# A Minibinder at the Surface of Vibrio YiaD

The target was the putative lipoprotein YiaD from Vibrio.

Target sequence: MKKIGLFIGLVTLTGAVAANEIVDYSATPYINNQYVVLKDIFKNLKITQKNNGEITIVIPMDYGFQTGKSALKRPMQDQLALFSQFLNTYPESTIRIYGHTDNVGSAASNLKLGFSRARSVENVLVSNNVHQFRITTRSEGEEVPACSNSTPKGRECNRRVEMVLRVDKPQLF

Starting binder sequence: NDDAGLTPEQRSNKYLRRLYDRAIAESQAVKAETRVEVYRQMRESGSPAINQQLLAQAKKEWIALEDRLVDEALEEHARQ

Here is the predicted structure of the unmutated complex.
């Protein structure tokens, strides 16, 4: 069995296509396959794909976390376990996890809360055998709103964790 | 660096962000060094069981360090 992007575009003799003409399709179809599977794992979450192939998965605070805490609800833990199995099938992917808050409370408290929630997500992935070196965890606190903070619905929109999946070359072992 | 025109709250938040970014940069540098050393040891080991132990230990140590550095940044900000 050949790797994704093996002699892609060649079901015939690869020798007839010079090696420098072999297009690495593994990044494009690899990320497209990831998007389809991720929609199935995270049926109830907003998932978007950017033109550069990055996929963003949004975990709303009220969906994923226990009220007022950084602890994850059981259904979210189960979805993250499936996501971890997916990630280990696609080892070239990297994950950036960003914690976001609304603007209620102090900036320091919100920065810490966003960080603690993003860390909780990372901890589930690592406990399900995703190498920690594939994961970057950060908090934006209240500084990067997605919606208006002037309405309750906009603040709810801002209380979230974002996971950004990229197809990158595997890091050396 | 030019804080003219900022309210005290805006200055405080700018300082907080700087302290947090510094903590994150420090922990990421340690993580990069840890990755190099862990993968070197895994190549020398050749044992899946030892490799799992190396990865688990590195995870514990790095996460504890990062969490401590972030907490220290928040504490420094609170002292002003």
């Amino acid at each position: 069995m050949k790797k994704i992007g093996l002699f892609i575009g060649l079901v015939t003799l690869t020798g007839a296509v010079a090696a420098n003409e072999i297009v690495d399709y593994s990044a494009t179809p690899y990320i497209n396959n990831q998007y389809v599977v991720l929609k199935d794992i995270f049926k109830n979450l907003k998932i978007t794909q950017k033109n550069n192939g990055e996929i963003t998965i949004v975990i709303p605070m009220d969906y994923g976390f226990q009220t007022g805490k950084s602890a994850l609800k059981r259904p979210m833990q189960d979805q993250l376990a499936l996501f971890s199995q997916f990630l280990n099938t696609y080892p070239e992917s990297t994950i950036r996890i960003y914690g976001h808050t609304d603007n209620v409370g102090s900036a320091a408290s919100n920065l810490k809360l966003g960080f603690s929630r993003a860390r909780s997500v990372e901890n589930v992935l690592v406990s399900n055998n995703v190498h920690q070196f594939r994961i970057t965890t950060r908090s934006e606190g209240e500084e990067v709103p997605a919606c208006s903070n002037s309405t309750p619905k906009g603040r709810e929109c801002n209380r979230r964790v974002e996971m950004v999946l990229r197809v990158d070359k595997p890091q050396l072992f | 660096n030019d804080d003219a025109g900022l309210t005290p709250e805006q200055r405080s938040n700018k300082y907080l962000r700087r302290l947090y970014d510094r903590a994150i940069a420090e922990s990421q540098a340690v993580k990069a060094e840890t990755r190099v050393e862990v993968y070197r040891q895994m190549r020398e080991s050749g044992s899946p069981a030892i490799n799992q132990q190396l990865l688990a230990q590195a995870k514990k140590e790095w996460i504890a360090l990062e969490d401590r550095l972030v907490d220290e940044a928040l504490e420094e900000h609170a002292r002003q």

All structures and binding effects described here were predicted by computation, not measured.

## The target's helical face and neighbouring strand

The first step changed binder Leu16 to His and Ile63 to Phe, and predicted binding was essentially unchanged. Leu16 had lain against target Ala107, Ala108 and Leu111; histidine kept only Ala108, while binder Asn13, Arg17 and Leu74 took up the other two. Phe63 reached beyond target Arg119 to Glu122 and Asn123, so gains may have offset losses. The starting design remained the template, the best design so far and the basis for the next step.

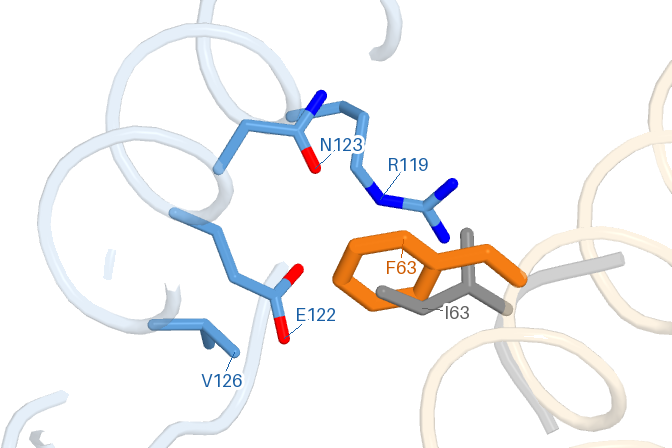
Binder Ile63 to Phe near target Arg119, Glu122, Asn123 and Val126, with the old side chain gray, the new one orange and target residues blue. In every panel, a dashed line is a polar contact in that particular model; the description keeps to bonds found in a majority of the models.

Substituting binder Tyr20 to His and Arg35 to Tyr gave a far poorer predicted binder. Tyr20 had touched target Leu111, Phe115 and Ser139 and hydrogen-bonded to the Ser139 backbone, while Arg35 had rested on target Phe133. The variant could not be placed reliably on the target, leaving no new contacts to interpret.

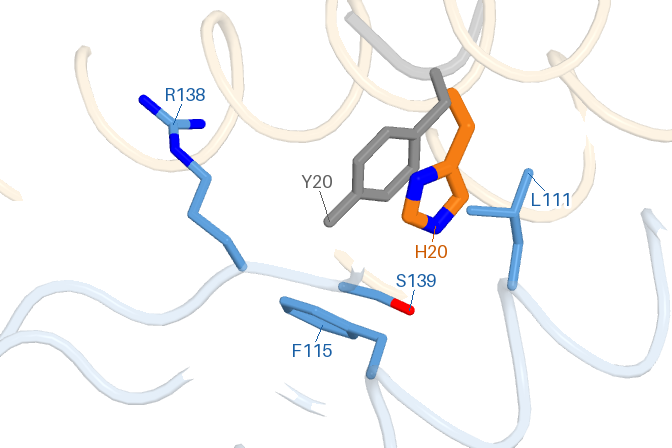
Binder Tyr20 to His, with target Leu111, Phe115, Arg138 and Ser139.

With binder Thr34 to Asp and Glu66 to Gly, the design ranked far lower. Glu66 had leaned on target Phe115 and formed a salt bridge with Arg119, both of which glycine only grazed. Asp34 lost threonine's marginal contact with target Phe133. Glycine and aspartate also tend to destabilize helices, so either substitution could have contributed.

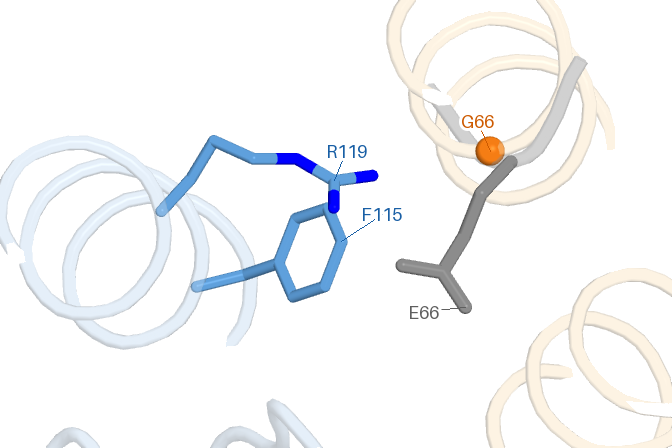
Binder Glu66 to Gly, opposite target Phe115 and Arg119.

Binder Ile24 to Glu and Trp62 to Asn were together predicted to boost binding, and both entered the template. Trp62 had merely brushed target Arg119 and Glu122, whereas Asn62 hydrogen-bonded to target Gln132, which gave up its bond to the backbone of binder Leu55. Position 24 stayed peripheral, and binder Arg17 settled against target Glu140. Pairing of the two amide side chains was a plausible source of the gain, though this step did not isolate it.

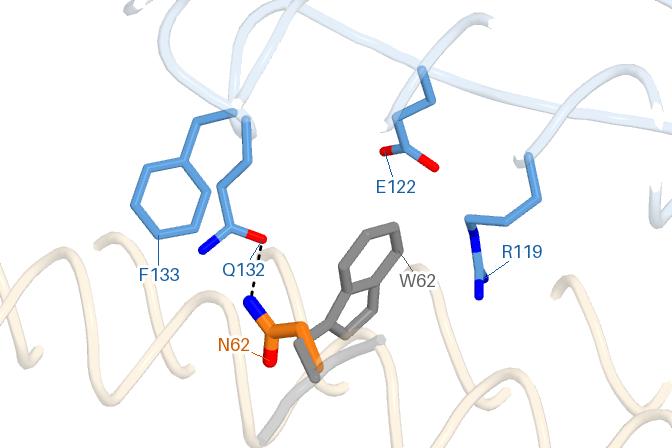
Binder Trp62 to Asn, with target Arg119, Glu122, Gln132 and Phe133.

Shortening binder Glu24 to Asp left the ranking about the same, and the template kept glutamate. Glu24 had only skimmed target Phe115 and Thr137, while Asp24 formed a salt bridge with target Arg138. An extra ion pair may bring little when both partners must shed water to form it.

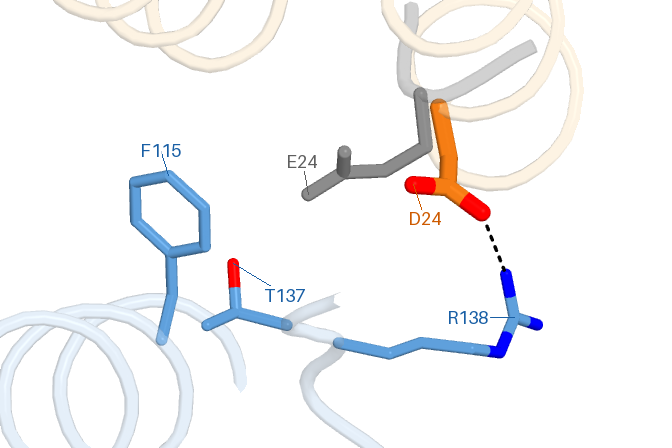
Binder Glu24 to Asp, beside target Phe115, Thr137 and Arg138.

## Around target Arg119 and Leu111

Changing binder Asp67 to Leu was predicted to diminish binding sharply. The salt bridge to target Arg119 gave way to a nonpolar contact with target Phe115. Because this substitution came alone, it suggested that charge pairing here was worth much more than added hydrophobic surface.

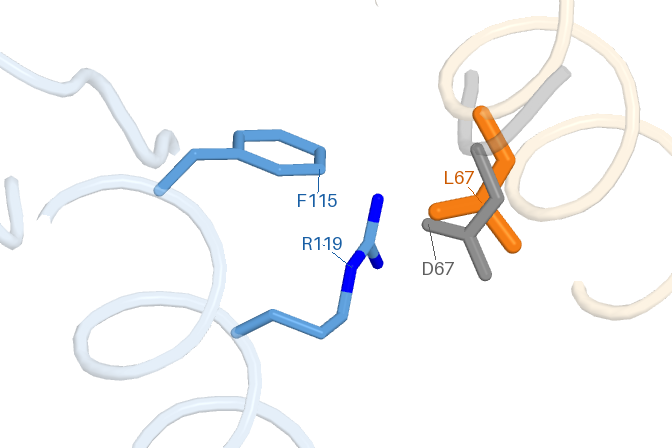
Binder Asp67 to Leu, with target Phe115 and Arg119.

The next step took binder Ile63 to Thr; predicted binding improved, and threonine joined the template. Both side chains lay against target Arg119, and the new contacts arose elsewhere: binder Lys31 met target Gln132, and binder Lys59 met target Glu122 while also nearing the like charge of Arg119. A smaller, more polar residue may have let the helix sit more comfortably on this charged surface.

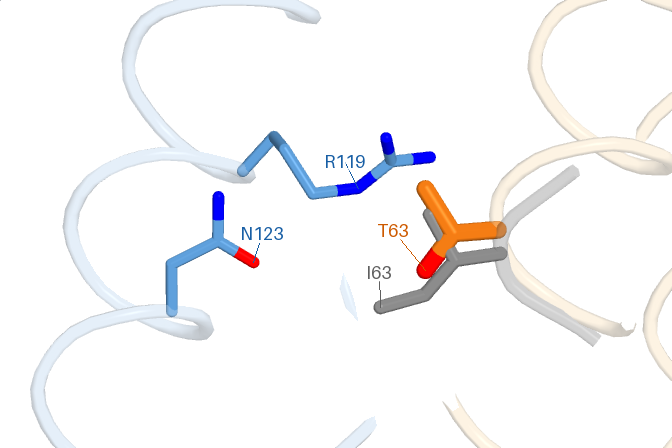
Binder Ile63 to Thr, next to target Arg119 and Asn123.

Binder Leu16 to Arg, combined with Asp67 to Glu, ranked far lower than the template. Arg16 gained a salt bridge to target Glu143 but left Ala108 and Leu111, keeping only Ala107 of that nonpolar patch. Glu67 retained the negative charge yet lost the bridge to target Arg119, suggesting that side-chain length mattered too. The two costs could not be separated.

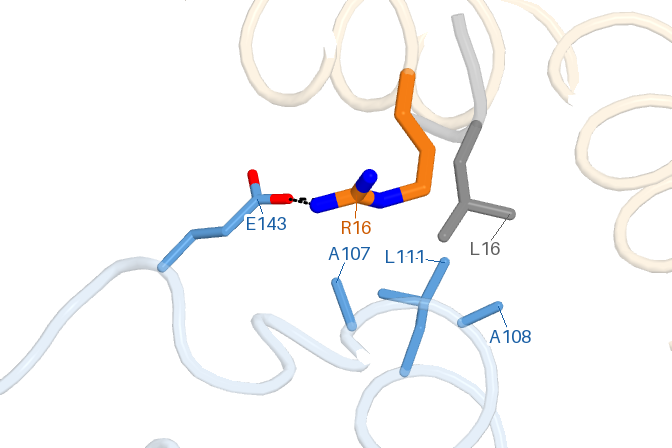
Binder Leu16 to Arg, with target Ala107, Ala108, Leu111 and Glu143.

## The patch from target His131 to Ile135

Reverting binder Asn62 to Trp and Thr63 to Ile greatly reduced predicted binding. Tryptophan lay against target Gln132 and Phe133 without asparagine's hydrogen bond, and Ile63 still touched target Arg119. Binder Lys31 lost the salt bridge it made to target Glu122 in the template, and binder Tyr39 lost a hydrogen bond to target His131. Binder Glu24 was still present, so it appeared insufficient to sustain the earlier gains.

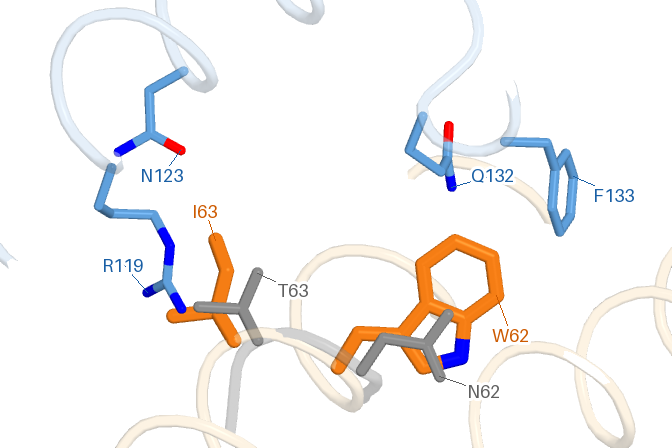
Binder Asn62 to Trp and Thr63 to Ile, with target Arg119, Asn123, Gln132 and Phe133.

On its own, binder Asn62 to Tyr produced a poorer predicted binder. Tyrosine preserved a hydrogen bond to target Gln132 and added contact with Phe133, but Gln132 parted from binder Lys31 and switched its backbone partner from binder Ala58 to Leu55. The compact amide probably accommodated this glutamine better than a bulky ring could.

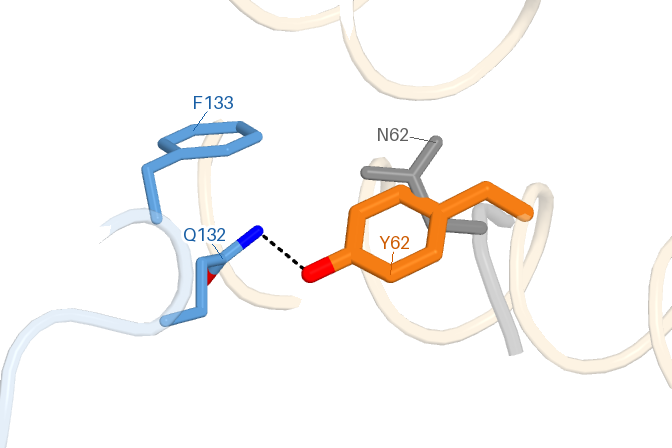
Binder Asn62 to Tyr, beside target Gln132 and Phe133.

A design carrying binder Lys31 to Arg and Glu66 to Arg ranked lower. Arg31 maintained the hydrogen bonds to the target backbone at Gln132 and Ile135 but lost the salt bridge to Glu122. Arg66 stayed on target Phe115 and found hydrogen bonds to Thr137, yet put a positive charge beside target Arg119, formerly this position's ionic partner. The new bonds apparently did not repay the lost charge pairing.

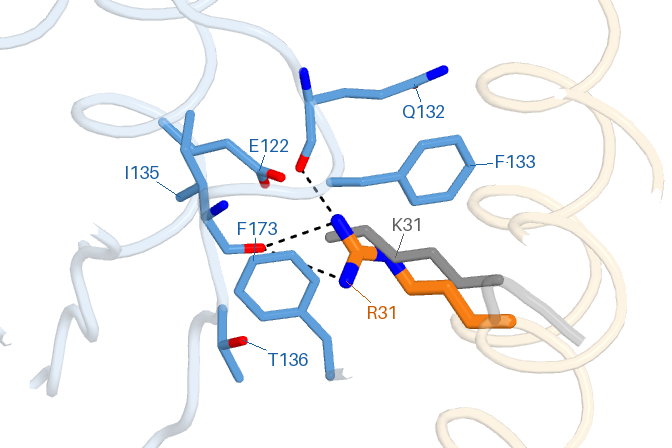
Binder Lys31 to Arg, with target Glu122, Gln132, Phe133 and Ile135.

Changing binder Tyr39 to Phe made no appreciable difference to predicted binding, and tyrosine was retained. The ring still rested on target His131 and Phe133, although its hydrogen bond to His131 disappeared, as did the bridge from binder Lys31 to target Glu122. Both polar interactions seemed dispensable in this setting.

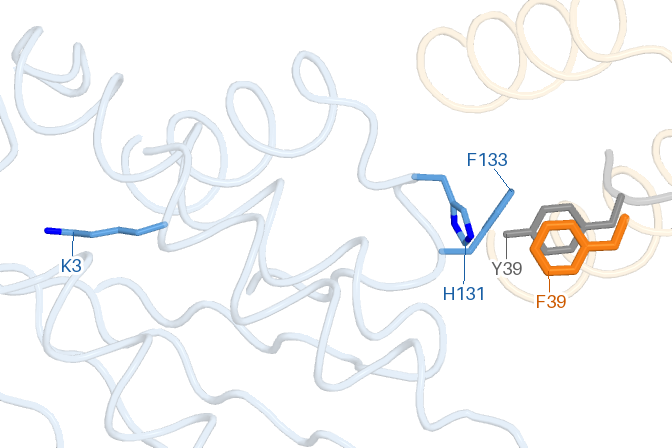
Binder Tyr39 to Phe, near target His131 and Phe133.

## Along the binder's first helix

Together, binder Asp21 to Glu and Glu24 to Pro ranked far lower. In the template, Asp21 formed a salt bridge with target Arg138, while Glu24 hardly reached the target. The variant yielded no dependable model of the complex. Proline lacks the backbone NH that a helix needs and may have distorted this one, though a cost from Glu21 could not be excluded.

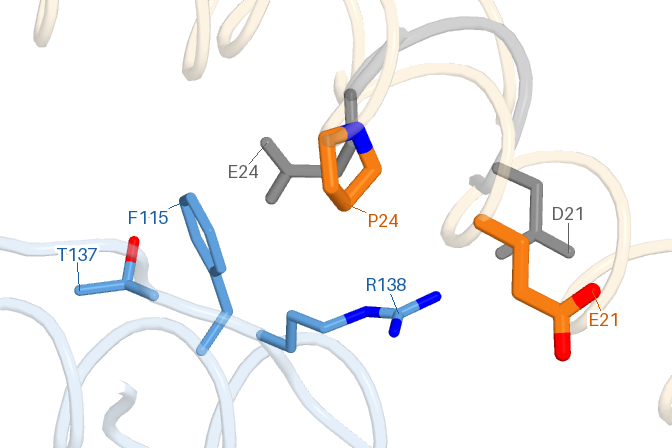
Binder Glu24 to Pro and Asp21 to Glu, with target Phe115, Thr137 and Arg138.

When binder Tyr20 to His was paired with Lys31 to Glu, predicted binding was much reduced. His20 kept target Leu111 but lost both the contact and the backbone hydrogen bond with Ser139. Glu31 held only target Phe133: a carboxylate could neither pair with target Glu122 nor donate hydrogen bonds to the backbone of Gln132 and Ile135. Both designs containing His20 fared badly, but neither tested it alone.

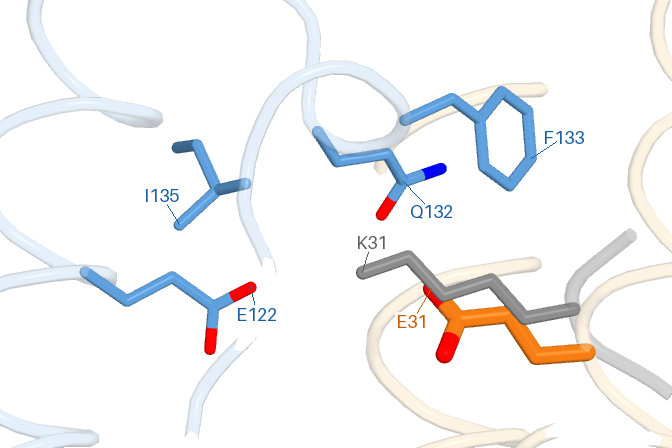
Binder Lys31 to Glu, facing target Glu122, Gln132, Phe133 and Ile135.

Substituting binder Asp21 to Gln and Thr34 to Ile made a much poorer predicted binder. Neither new residue held a stable contact, so the bridge to target Arg138 and threonine's contact with target Phe133 were gone. The binder also shifted on the target, and its Arg17 lost hydrogen bonds to the backbone of target Ser139 and Glu140. Either substitution might have caused the movement.

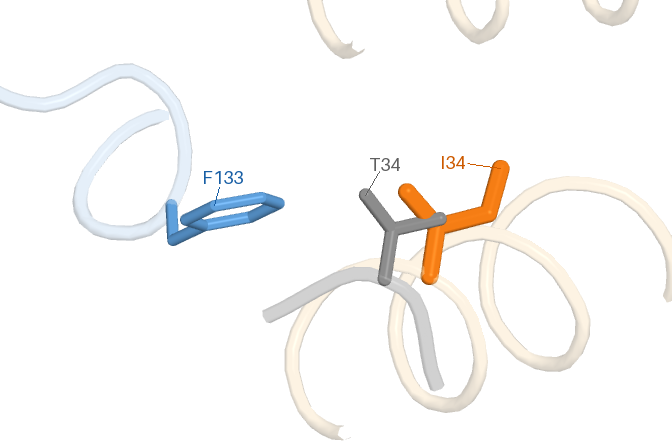
Binder Thr34 to Ile, with target Phe133.

The charge reversal of binder Arg35 to Glu left predicted binding about level, and the template stood. Glutamate lay against target Phe133 as arginine had, suggesting that the nonpolar stem mattered more than the charged tip. The links from binder Lys31 to target Glu122 and from binder Ala58 to target Gln132 were lost without evident cost.

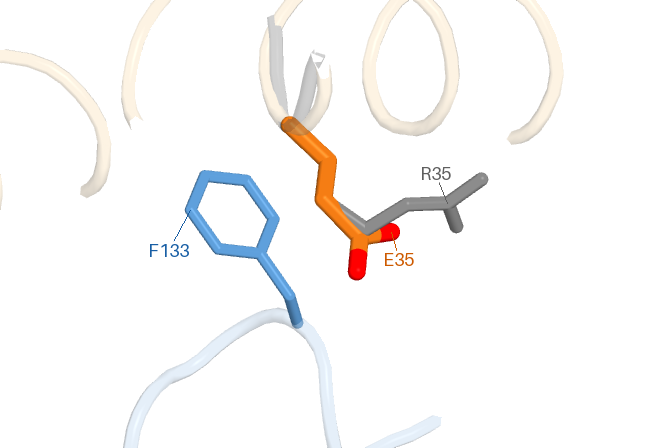
Binder Arg35 to Glu, beside target Phe133.

## The interface as a whole

The best design carried Ile24 to Glu, Trp62 to Asn and Ile63 to Thr. It ranked far higher than the starting design, and its interface was predicted with confidence.

Final binder sequence: NDDAGLTPEQRSNKYLRRLYDRAEAESQAVKAETRVEVYRQMRESGSPAINQQLLAQAKKENTALEDRLVDEALEEHARQ

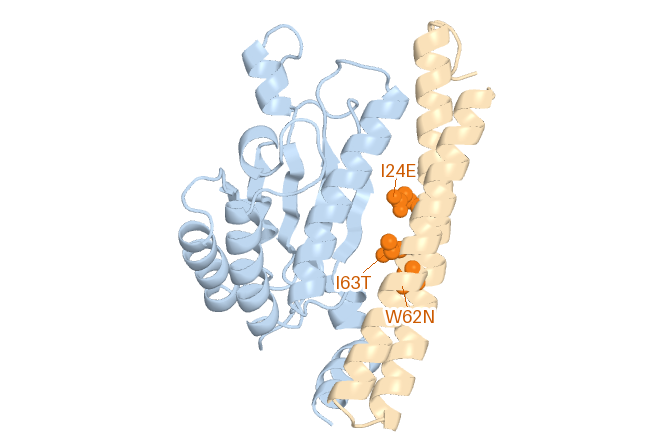
The final complex, with the target pale blue, the binder pale orange and side chains that differ from the start shown as orange spheres.

The predictions favored a binder that covered two nonpolar areas. Binder Leu16, Tyr20 and Val70 supplied aliphatic and aromatic surface for the target face formed by Ala107, Ala108, Leu111 and Phe115. Binder Thr34, Arg35, Val38 and Tyr39 surrounded target Phe133, with either charge tolerated at position 35 and phenylalanine at 39. Binder Arg17, Tyr20 and Lys31 added hydrogen bonds to the target backbone, though their individual worth was not isolated.

Acidic residues answered the target's positive charges: binder Asp21 met target Arg138, binder Asp71 met target Lys112, and binder Glu66 and Asp67 shared target Arg119. The clearest preferences, each supported by a single substitution, were for short polar side chains on the binder's second helix: asparagine at 62, threonine at 63 and aspartate at 67.

The predictions disfavored large rings at binder position 62 and loss of the salt bridge at 67. Paired substitutions argued, less conclusively, against proline or glycine within the helices, histidine at 20, and charge reversal at 31 or 66. Added contacts often brought no predicted benefit, and the favored design was the one whose side chains appeared to fit the local surface in size as well as chemistry.